Target, glutathionylspermidine synthase from Pseudomonadota: MQRRAFTPRPHWQQRCEEIGFHFHSVGGEYWDESAAYHFSLAQAEHLEEVIQELHQRCLDTVDWIVANDYFEPFALSPLATDLIRASWQRGDRSLYGRFDFSWGGNGEPKLLEYNADTPTGLIETSVAQWFWLKDMLPHADQFNSVHEKLLAGWKSWASSLQPQAGLHFCAMEGNDEDIGNTLYLMDVAHQAGVPVKFLPIEAIGYDRERRCFVDQAGDAIQDCFKLYPWEWLCQDEFAEFLPASNIRFIEPAWKLLLSSKAILPLLWQRYPDHPNLLPASFSPDLGNAYVRKPLYSREGENISVYDGIRALETDGHYGEGRYIYQAFAPLPRFDDRYAVLGGWVINGEAAGLGIREDATLITRNTSRFVPHYID

Starting design, a 67-residue minibinder: MKIDETEYNEYPGYKDPEEFERLIERFKREFEREDRAGNLTPGERFWNKYLLRKMEKHLKELREEQR

In silico complex, binder last:
């Protein structure tokens, strides 16, 4: 694994926009094709195996939590717990998620967290870096079957959808990244032959007579993709109506268990010394080098890193509540950047690699997306 | 095919409301043409409407600043 310098494509911003990747310059500099990460085939295949195996460990751990009623570490309401249990017992399908790893290409990838509910970076991984590869290195390969697996996933899902309702896609207004990623997924479902409709999350209504959620036209919402965290949804005023509504979300409520940082200590307890896990605990008992993470956070907010010499802390609105502690694993450094490897699971299968980098050890809203290739 | 959105996303690049309004009208015509031709996916249709709303809001702000 090595970081290689590249000359950006002529008119690369327009090239990104042509494929539906409109937020290429969010935060000033986001999509950065002045470099790319080189992997060997053996490295890419090893990462694929790790993603696949860890996904299975995560599923087995969800099953264990539900079977043993072990929800207390997640600090969830009774409503959230009931939704999670019901969604797992029904076998509600999962479409996608992204593992974040520390790995420099030697030794073992180390799981930092699982973005299992509302992962970002999807269109960047699936489409943007693929067209970059075709333009710049047409004979090289890439760890990227994301689009094909999303399409197959939606096709398999189509047989269980309500034909008249179709599939609603929801995101918050005013966030171009969330809208862009949601619209990409909606268009893949459209390609799969699924009737689709976009709805701002703020525009969801509830019909008390029909006991269902409705869109702006008054149509029932029965199958709904949401780019909106489960921990927020369970605290909304409409949360009390969820059990009676028969609404089915993508991702399902049981993915909340995996998106919580509380899963990291539980994974370590169940699979001690697993080569791809870091020691993790609900107590500050990991010695001199650890990361303190809130149970629920976004974009690196309220993360504290202690490397045995210095503490690095981030601010945010998640600083109140419970924490977990995870052994410190330094991100690999390439030039003046620190890389985080995003390993995608699509329709239950390891599907692709997206790389983000930052000038600091904790990724914030100022991180960059950098393409990769295999030769 | 698709409009170069870079000009529309660079707020400091457009100081003249009349020039920006002409750009918006060009965008509308291209969008309507592609829409009538059936060349837009549901996501592309939504994005173009969303972008148009942002451009119209920016035009309104430019006119208020120049009074």
């Amino acid at each position: 694994m090595q970081r290689r310098a590249f000359t950006p494509r002529p008119h690369w911003q327009q090239r990104c926009e042509e494929i539906g990747f409109h937020f290429h310059s969010v935060g000033g500099e986001y999509w950065d094709e002045s470099a790319a990460y080189h992997f060997s085939l053996a490295q890419a295949e090893h990462l694929e195996e790790v993603i696949q195996e860890l996904h299975q460990r995560c599923l087995d751990t969800v099953d264990w939590i539900v079977a043993n009623d072990y929800f207390e570490p997640f600090a969830l309401s009774p409503l959230a717990t009931d939704l999670i249990r019901a969604s797992w017992q029904r076998g509600d399908r999962s479409l996608y998620g992204r593992f974040d790893f520390s790995w420099g290409g030697n030794g073992e990838p180390k799981l930092l967290e699982y973005n299992a509910d509302t992962p970002t970076g999807l269109i960047e991984t699936s489409v943007a870096q693929w067209f970059w590869l075709k333009d710049m290195l047409p004979h090289a390969d890439q760890f990227n079957s994301v689009h094909e697996k999303l399409l197959a996933g939606w096709k398999s899902w189509a047989s269980s959808l309500q034909p008249q309702a179709g599939l609603h896609f929801c995101a918050m207004e005013g966030n171009d990244e969330d809208i862009g990623n949601t619209l990409y997924l909606m268009d893949v479902a459209h390609q799969a032959g699924v009737p689709v409709k976009f709805l701002p999350i703020e525009a969801i209504g509830y019909d008390r007579e029909r006991r269902c959620f409705v869109d702006q036209a008054g149509d029932a919402i029965q199958d709904c993709f949401k780019l909106y965290p489960w921990e927020w949804l369970c605290q909304d005023e409409f949360a009390e109506f969820l059990p009676a509504s028969n609404i089915r979300f993508i991702e399902p409520a049981w993915k909340l268990l995996l998106s919580s940082k509380a899963i990291l200590p539980l994974l370590w307890q169940r699979y001690p010394d697993h080569p791809n896990l870091l020691p993790a605990s609900f107590s500050p008992d990991l010695g001199n080098a650890y990361v303190r993470k809130p149970l629920y956070s976004r974009e690196g907010e309220n993360i504290s890193v202690y490397d045995g010499i210095r503490a690095l802390e981030t601010d945010g609105h998640y600083g109140e509540g419970r924490y977990i502690y995870q052994a410190f694993a330094p991100l690999p450094r390439f030039d003046d950047r620190y890389a985080v490897l995003g390993g995608w699971v699509i329709n239950g299968e390891a599907a692709g690699l997206g790389i983000r980098e930052d000038a600091t050890l904790i990724t914030r809203n100022t991180s960059r997306f950098v393409p990769h290739y295999i030769d | 095919m698709k409009i170069d959105e870079t000009e529309y996303n660079e707020y400091p690049g457009y100081k003249d409301p009349e020039e920006f309004e002409r750009l918006i009208e060009r965008f509308k015509r291209e969008f309507e043409r592609e829409d009538r031709a059936g060349n837009l996916t549901p996501g592309e249709r939504f994005w173009n409407k969303y972008l148009l709303r942002k451009m119209e809001k920016h035009l309104k702000e430019l006119r208020e600043e120049q009074r």

The site on the target has a hydrophobic patch, formed by Ile179, Leu183 and Phe198, with His190 and Val196 to one side. Around it lie the acidic Glu173, Asp176 and Asp187. The binder's third helix covers this surface, while its first helix meets a second region around target Glu17 and His22.

Every structure and outcome here is a prediction, with no experimental affinity measurements behind it. Substitutions are always in the binder, and each mutant is compared with the parent sequence, meaning the best design up to that point.

## Mutant 1: positions 5 and 20

Glu5→Lys/Phe20→Leu is expected to be a stronger binder. In the first helix, Glu5 sits close to the like-charged target Glu17. Lysine still rests against Glu17 and plausibly relieves the repulsion, although it gives up contact with target His22, and binder Lys2 lets go of target Glu18. Position 20, in the second helix, has no lasting contact before or after, but its contribution cannot be separated. Both substitutions enter the parent sequence.

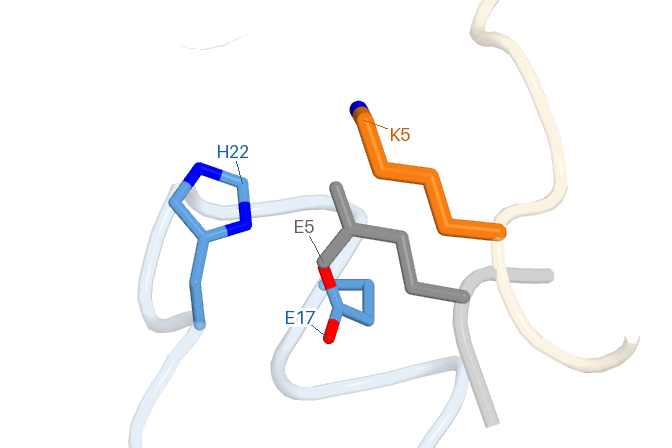
Glu5→Lys near target Glu17 and His22, with the old side chain gray, the new one orange and target residues blue. Only one of the repeated predictions is pictured each time, with dashes for its possible hydrogen bonds; the text counts only contacts that most of the models share.

## Mutant 2: positions 5 and 46

With Lys5→Ser/Phe46→Val, predicted affinity is essentially unchanged. Ser5 trades packing against target Glu17 for a backbone hydrogen bond to it. In the third helix, the smaller Val46 still touches target Leu183 and Phe198 but no longer reaches Ile179. The effects may be small or may offset each other, and neither substitution is kept.

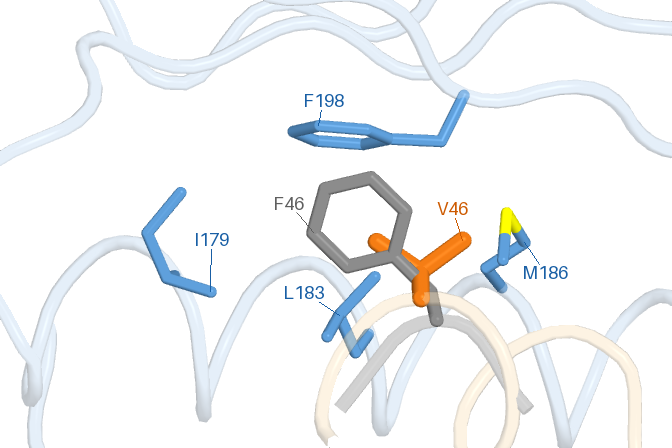
Phe46→Val beside target Ile179, Leu183 and Phe198.

## Mutant 3: positions 6 and 42

Thr6→Tyr/Pro42→Ile brings a large predicted loss and is set aside. Thr6 only grazes target Gln14, whereas Tyr6 lies against Gln13 and His24 and makes a backbone hydrogen bond to Glu17. Ile42 keeps proline's contacts with target His190 and Val196 and adds Met186, though binder Phe46 loses target Ile179. These contacts hardly explain the result. Proline's rigid ring may matter for shaping the start of the third helix.

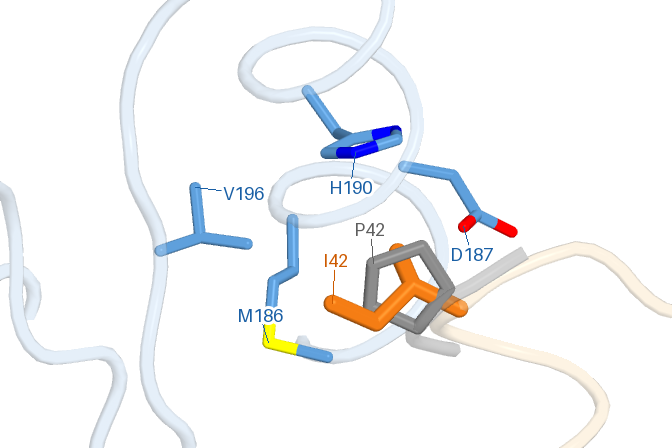
Pro42→Ile among target Met186, Asp187, His190 and Val196.

## Mutant 4: positions 42 and 46

For Pro42→Asn/Phe46→Tyr, predicted affinity falls sharply. In the parent sequence, Pro42 rests on target His190 and Val196, and Phe46 on the hydrophobic patch. The mutant cannot be placed reliably on the target, so its contacts are unknown and neither substitution can be singled out. The parent sequence stands.

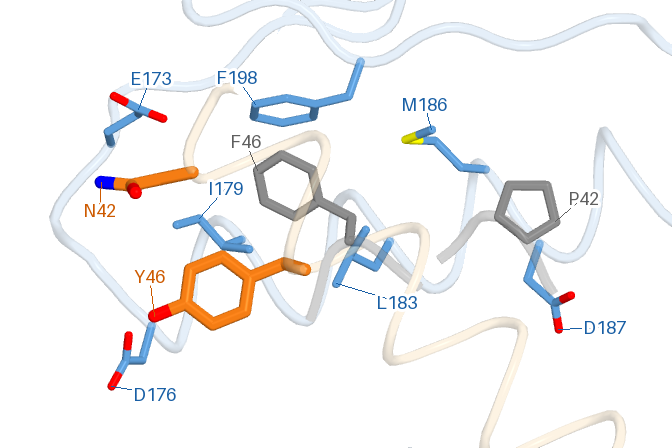
Pro42→Asn/Phe46→Tyr, with target residues including Glu173, Leu183, Asp187 and Phe198.

## Mutant 5: positions 5 and 46

Lys5→Tyr/Phe46→Tyr is predicted to stabilize the complex. Tyr5 spans target Glu17 and His22, where lysine touches only Glu17. Tyr46 loses target Ile179 but stays on Leu183 and Phe198 and gains a hydrogen bond to Glu173. A ring tipped with a hydroxyl plausibly suits this border between nonpolar and acidic surface.

Binder Thr6 also gains hydrogen bonds to target Glu17, although binder Asp4 now lies near that like charge. The substitutions share the credit, and both pass into the parent sequence. Since Tyr46 is accommodated here, Asn42 becomes the likelier cause of the loss in mutant 4.

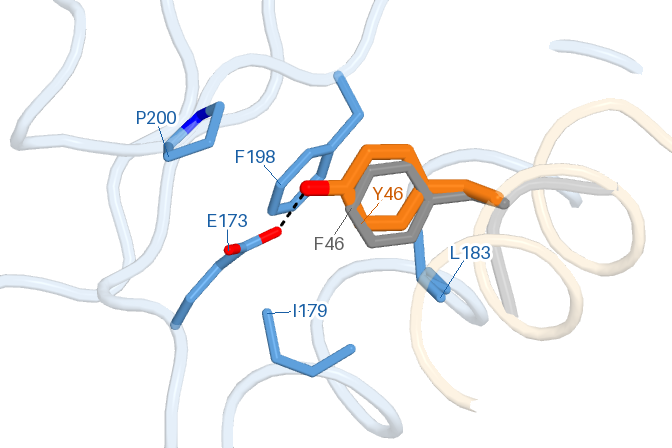
Phe46→Tyr beside target Glu173, Ile179, Leu183 and Phe198.

## Mutant 6: positions 43 and 46

With Gly43→Met/Tyr46→Leu, the modelled interface deteriorates severely. Gly43, early in the third helix, makes a backbone hydrogen bond to target Asp187. Methionine merely leans on that residue, and binder Thr41 loses its hydrogen bond to it too, suggesting that a side chain obstructs close approach. Leu46 touches target Leu183 and Met186 but gives up Glu173 and Phe198. Either change could be costly, and neither is kept.

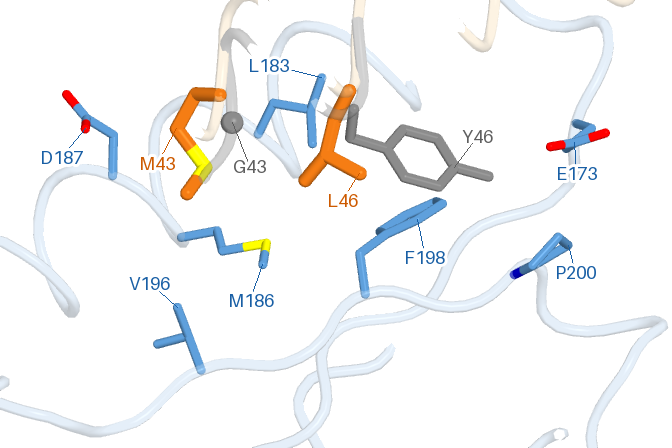
Gly43→Met/Tyr46→Leu near target Glu173, Leu183, Met186, Asp187 and Phe198.

## Mutant 7: positions 5 and 53

Tyr5→Phe/Arg53→Thr leaves predicted affinity about level. Phe5 covers target Glu17 and His22 as tyrosine does, so the ring may be sufficient. Thr53, in the third helix, loses arginine's salt bridge to target Glu173, and the hydrogen bonds from binder Thr6 to target Glu17 disappear. These links seem dispensable, unless the new contact between binder Tyr46 and target Ile179 compensates. The parent sequence is retained.

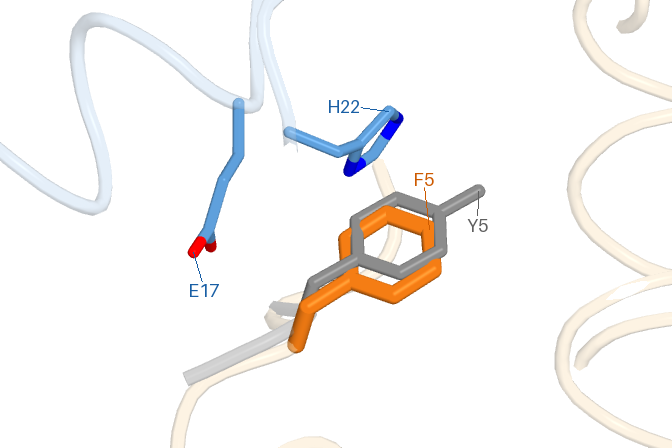
Tyr5→Phe next to target Glu17 and His22.

## Mutant 8: positions 44 and 46

Glu44→Arg/Tyr46→Phe is expected to be a weaker binder and is not carried forward. Glu44, in the third helix, only brushes target Asp187, while Arg44 hydrogen-bonds to the backbone of Glu18. Phe46 stays on target Leu183 and Phe198 but has no hydroxyl to offer Glu173, and binder Tyr50 stops packing against that glutamate. The missing hydroxyl is a reasonable explanation, though the arginine may contribute.

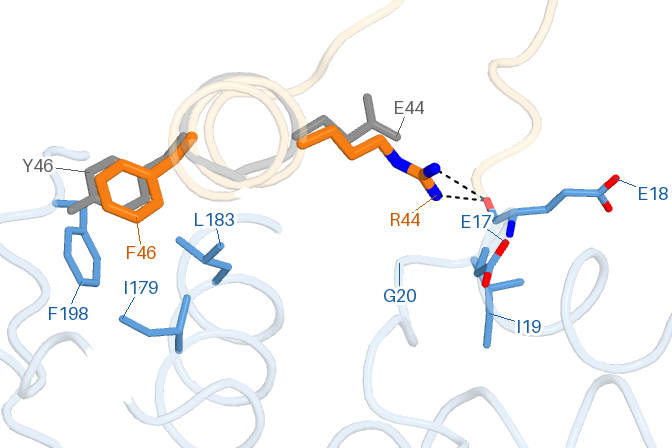
Glu44→Arg/Tyr46→Phe, with target residues including Glu18, Leu183 and Phe198.

## Mutant 9: positions 6 and 42

Thr6→Pro/Pro42→Arg is predicted to destabilize the complex greatly and is dropped. No dependable bound arrangement emerges, so any explanation rests on chemistry. Proline lacks the hydroxyl and backbone NH that Thr6 can offer target Glu17. Arginine puts a long, charged chain where a compact ring meets target His190 and Val196.

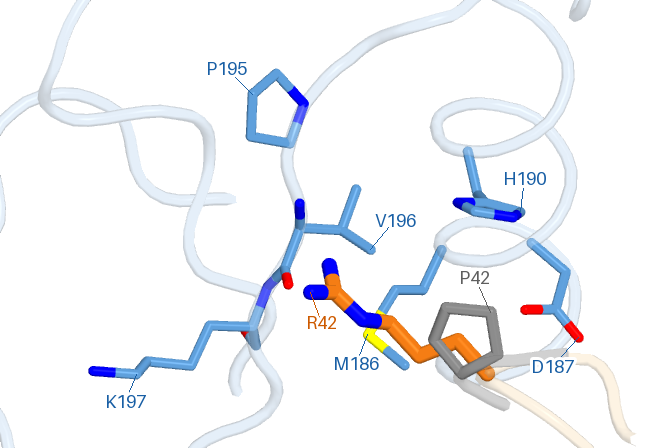
Pro42→Arg, laid onto the pose of the parent sequence, near target Asp187, His190 and Val196.

## Mutant 10: positions 44 and 50

With Glu44→Asp/Tyr50→Gln, predicted affinity falls steeply. Position 44 remains at the fringe of target Asp187. Tyr50, in the third helix, lies against target Glu173 and Ile179 and hydrogen-bonds to Asp176 and the Gly174 backbone, whereas Gln50 holds no persistent contact. Losing the tyrosine is the likelier cause, although contacts around the first helix also shift. Neither substitution is adopted.

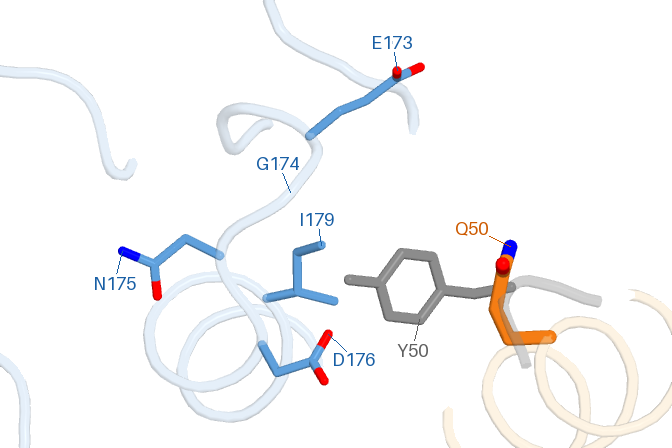
Tyr50→Gln beside target Glu173, Gly174, Asp176 and Ile179.

## Mutant 11: positions 42 and 54

Pro42→Ala/Lys54→Arg is expected to be a much weaker binder, so the parent sequence stays. Arg54, further along the third helix, preserves lysine's salt bridge to target Asp176. Ala42 leaves target His190 and Val196 and only skims Met186 and Asp187, while binder Thr6 loses its bonds to target Glu17. Suspicion again falls on removing the proline.

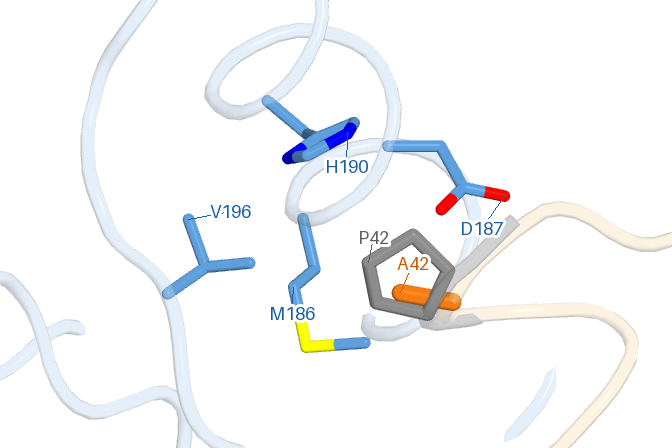
Pro42→Ala among target Met186, Asp187, His190 and Val196.

## Mutant 12: positions 4 and 6

Asp4→Asn/Thr6→His gives no clear predicted gain or loss. Asn4, in the loop before the first helix, removes a negative charge near target Glu17 and only grazes Gln14. His6 keeps the backbone hydrogen bond to Glu17 and exchanges the side-chain one for contact with target Gln13. This edge appears tolerant, and the parent sequence is unchanged.

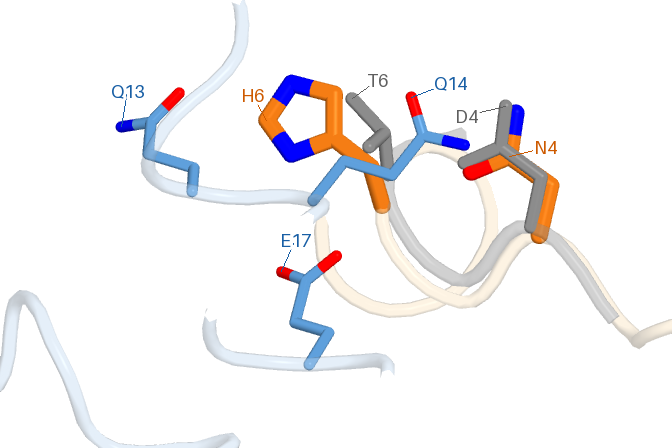
Asp4→Asn/Thr6→His near target Gln13, Gln14 and Glu17.

## Mutant 13: positions 6 and 43

Thr6→Tyr/Gly43→Met produces a large predicted loss and is not kept. Tyr6 scarcely reaches target Glu17, to which threonine hydrogen-bonds. Met43 touches target Gly20, Leu183 and Asp187, but its backbone bond to Asp187 is gone, as is the contact from binder Thr41. This echoes mutant 6 with Tyr46 intact, which points toward the methionine without isolating it.

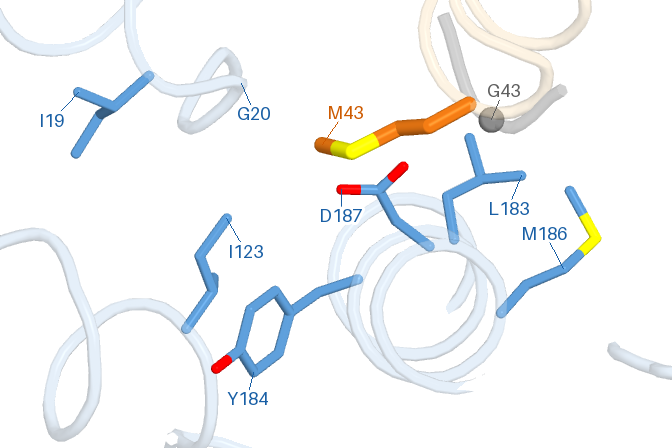
Gly43→Met, with target residues including Gly20, Leu183 and Asp187.

## The resulting design and its lessons

The best design overall is mutant 5: MKIDYTEYNEYPGYKDPEELERLIERFKREFEREDRAGNLTPGERYWNKYLLRKMEKHLKELREEQR

It differs from the start by Glu5→Tyr/Phe20→Leu/Phe46→Tyr and is expected to be a much stronger binder, with a confidently modelled interface.

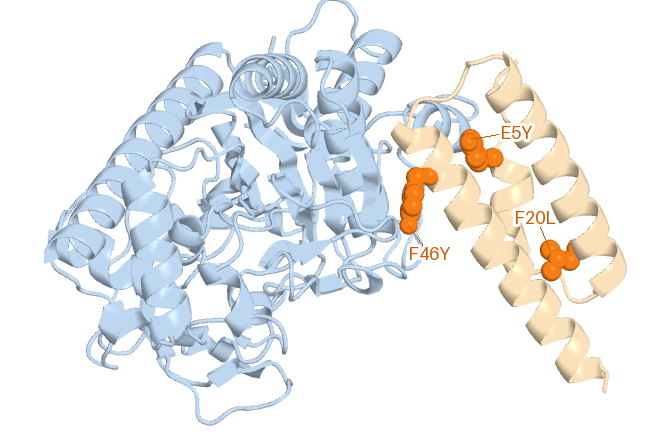
The whole final complex, with the target pale blue, the binder pale orange and side chains that differ from the start as orange spheres.

The predictions favor a third helix that begins with Pro42 against target His190 and Val196, followed by Gly43, which joins binder Thr41 in bonding to target Asp187. Further along, they favor aromatic side chains that both cover the hydrophobic patch and hydrogen-bond to its rim: Tyr46 to target Glu173, Tyr50 to Asp176 and Gly174, and Trp47 to His22. A positive charge at binder position 54 pairs with target Asp176, though neither that charge nor Trp47 is tested by removal.

In the first helix, the predictions favor an aromatic ring at position 5 over an acid beside target Glu17, while binder positions 4, 6 and 53 appear to tolerate some changes. With the caution that every substitution is tested in a pair, the changes to avoid are replacing Pro42, adding bulk at Gly43, and giving up the tyrosines at 46 and 50.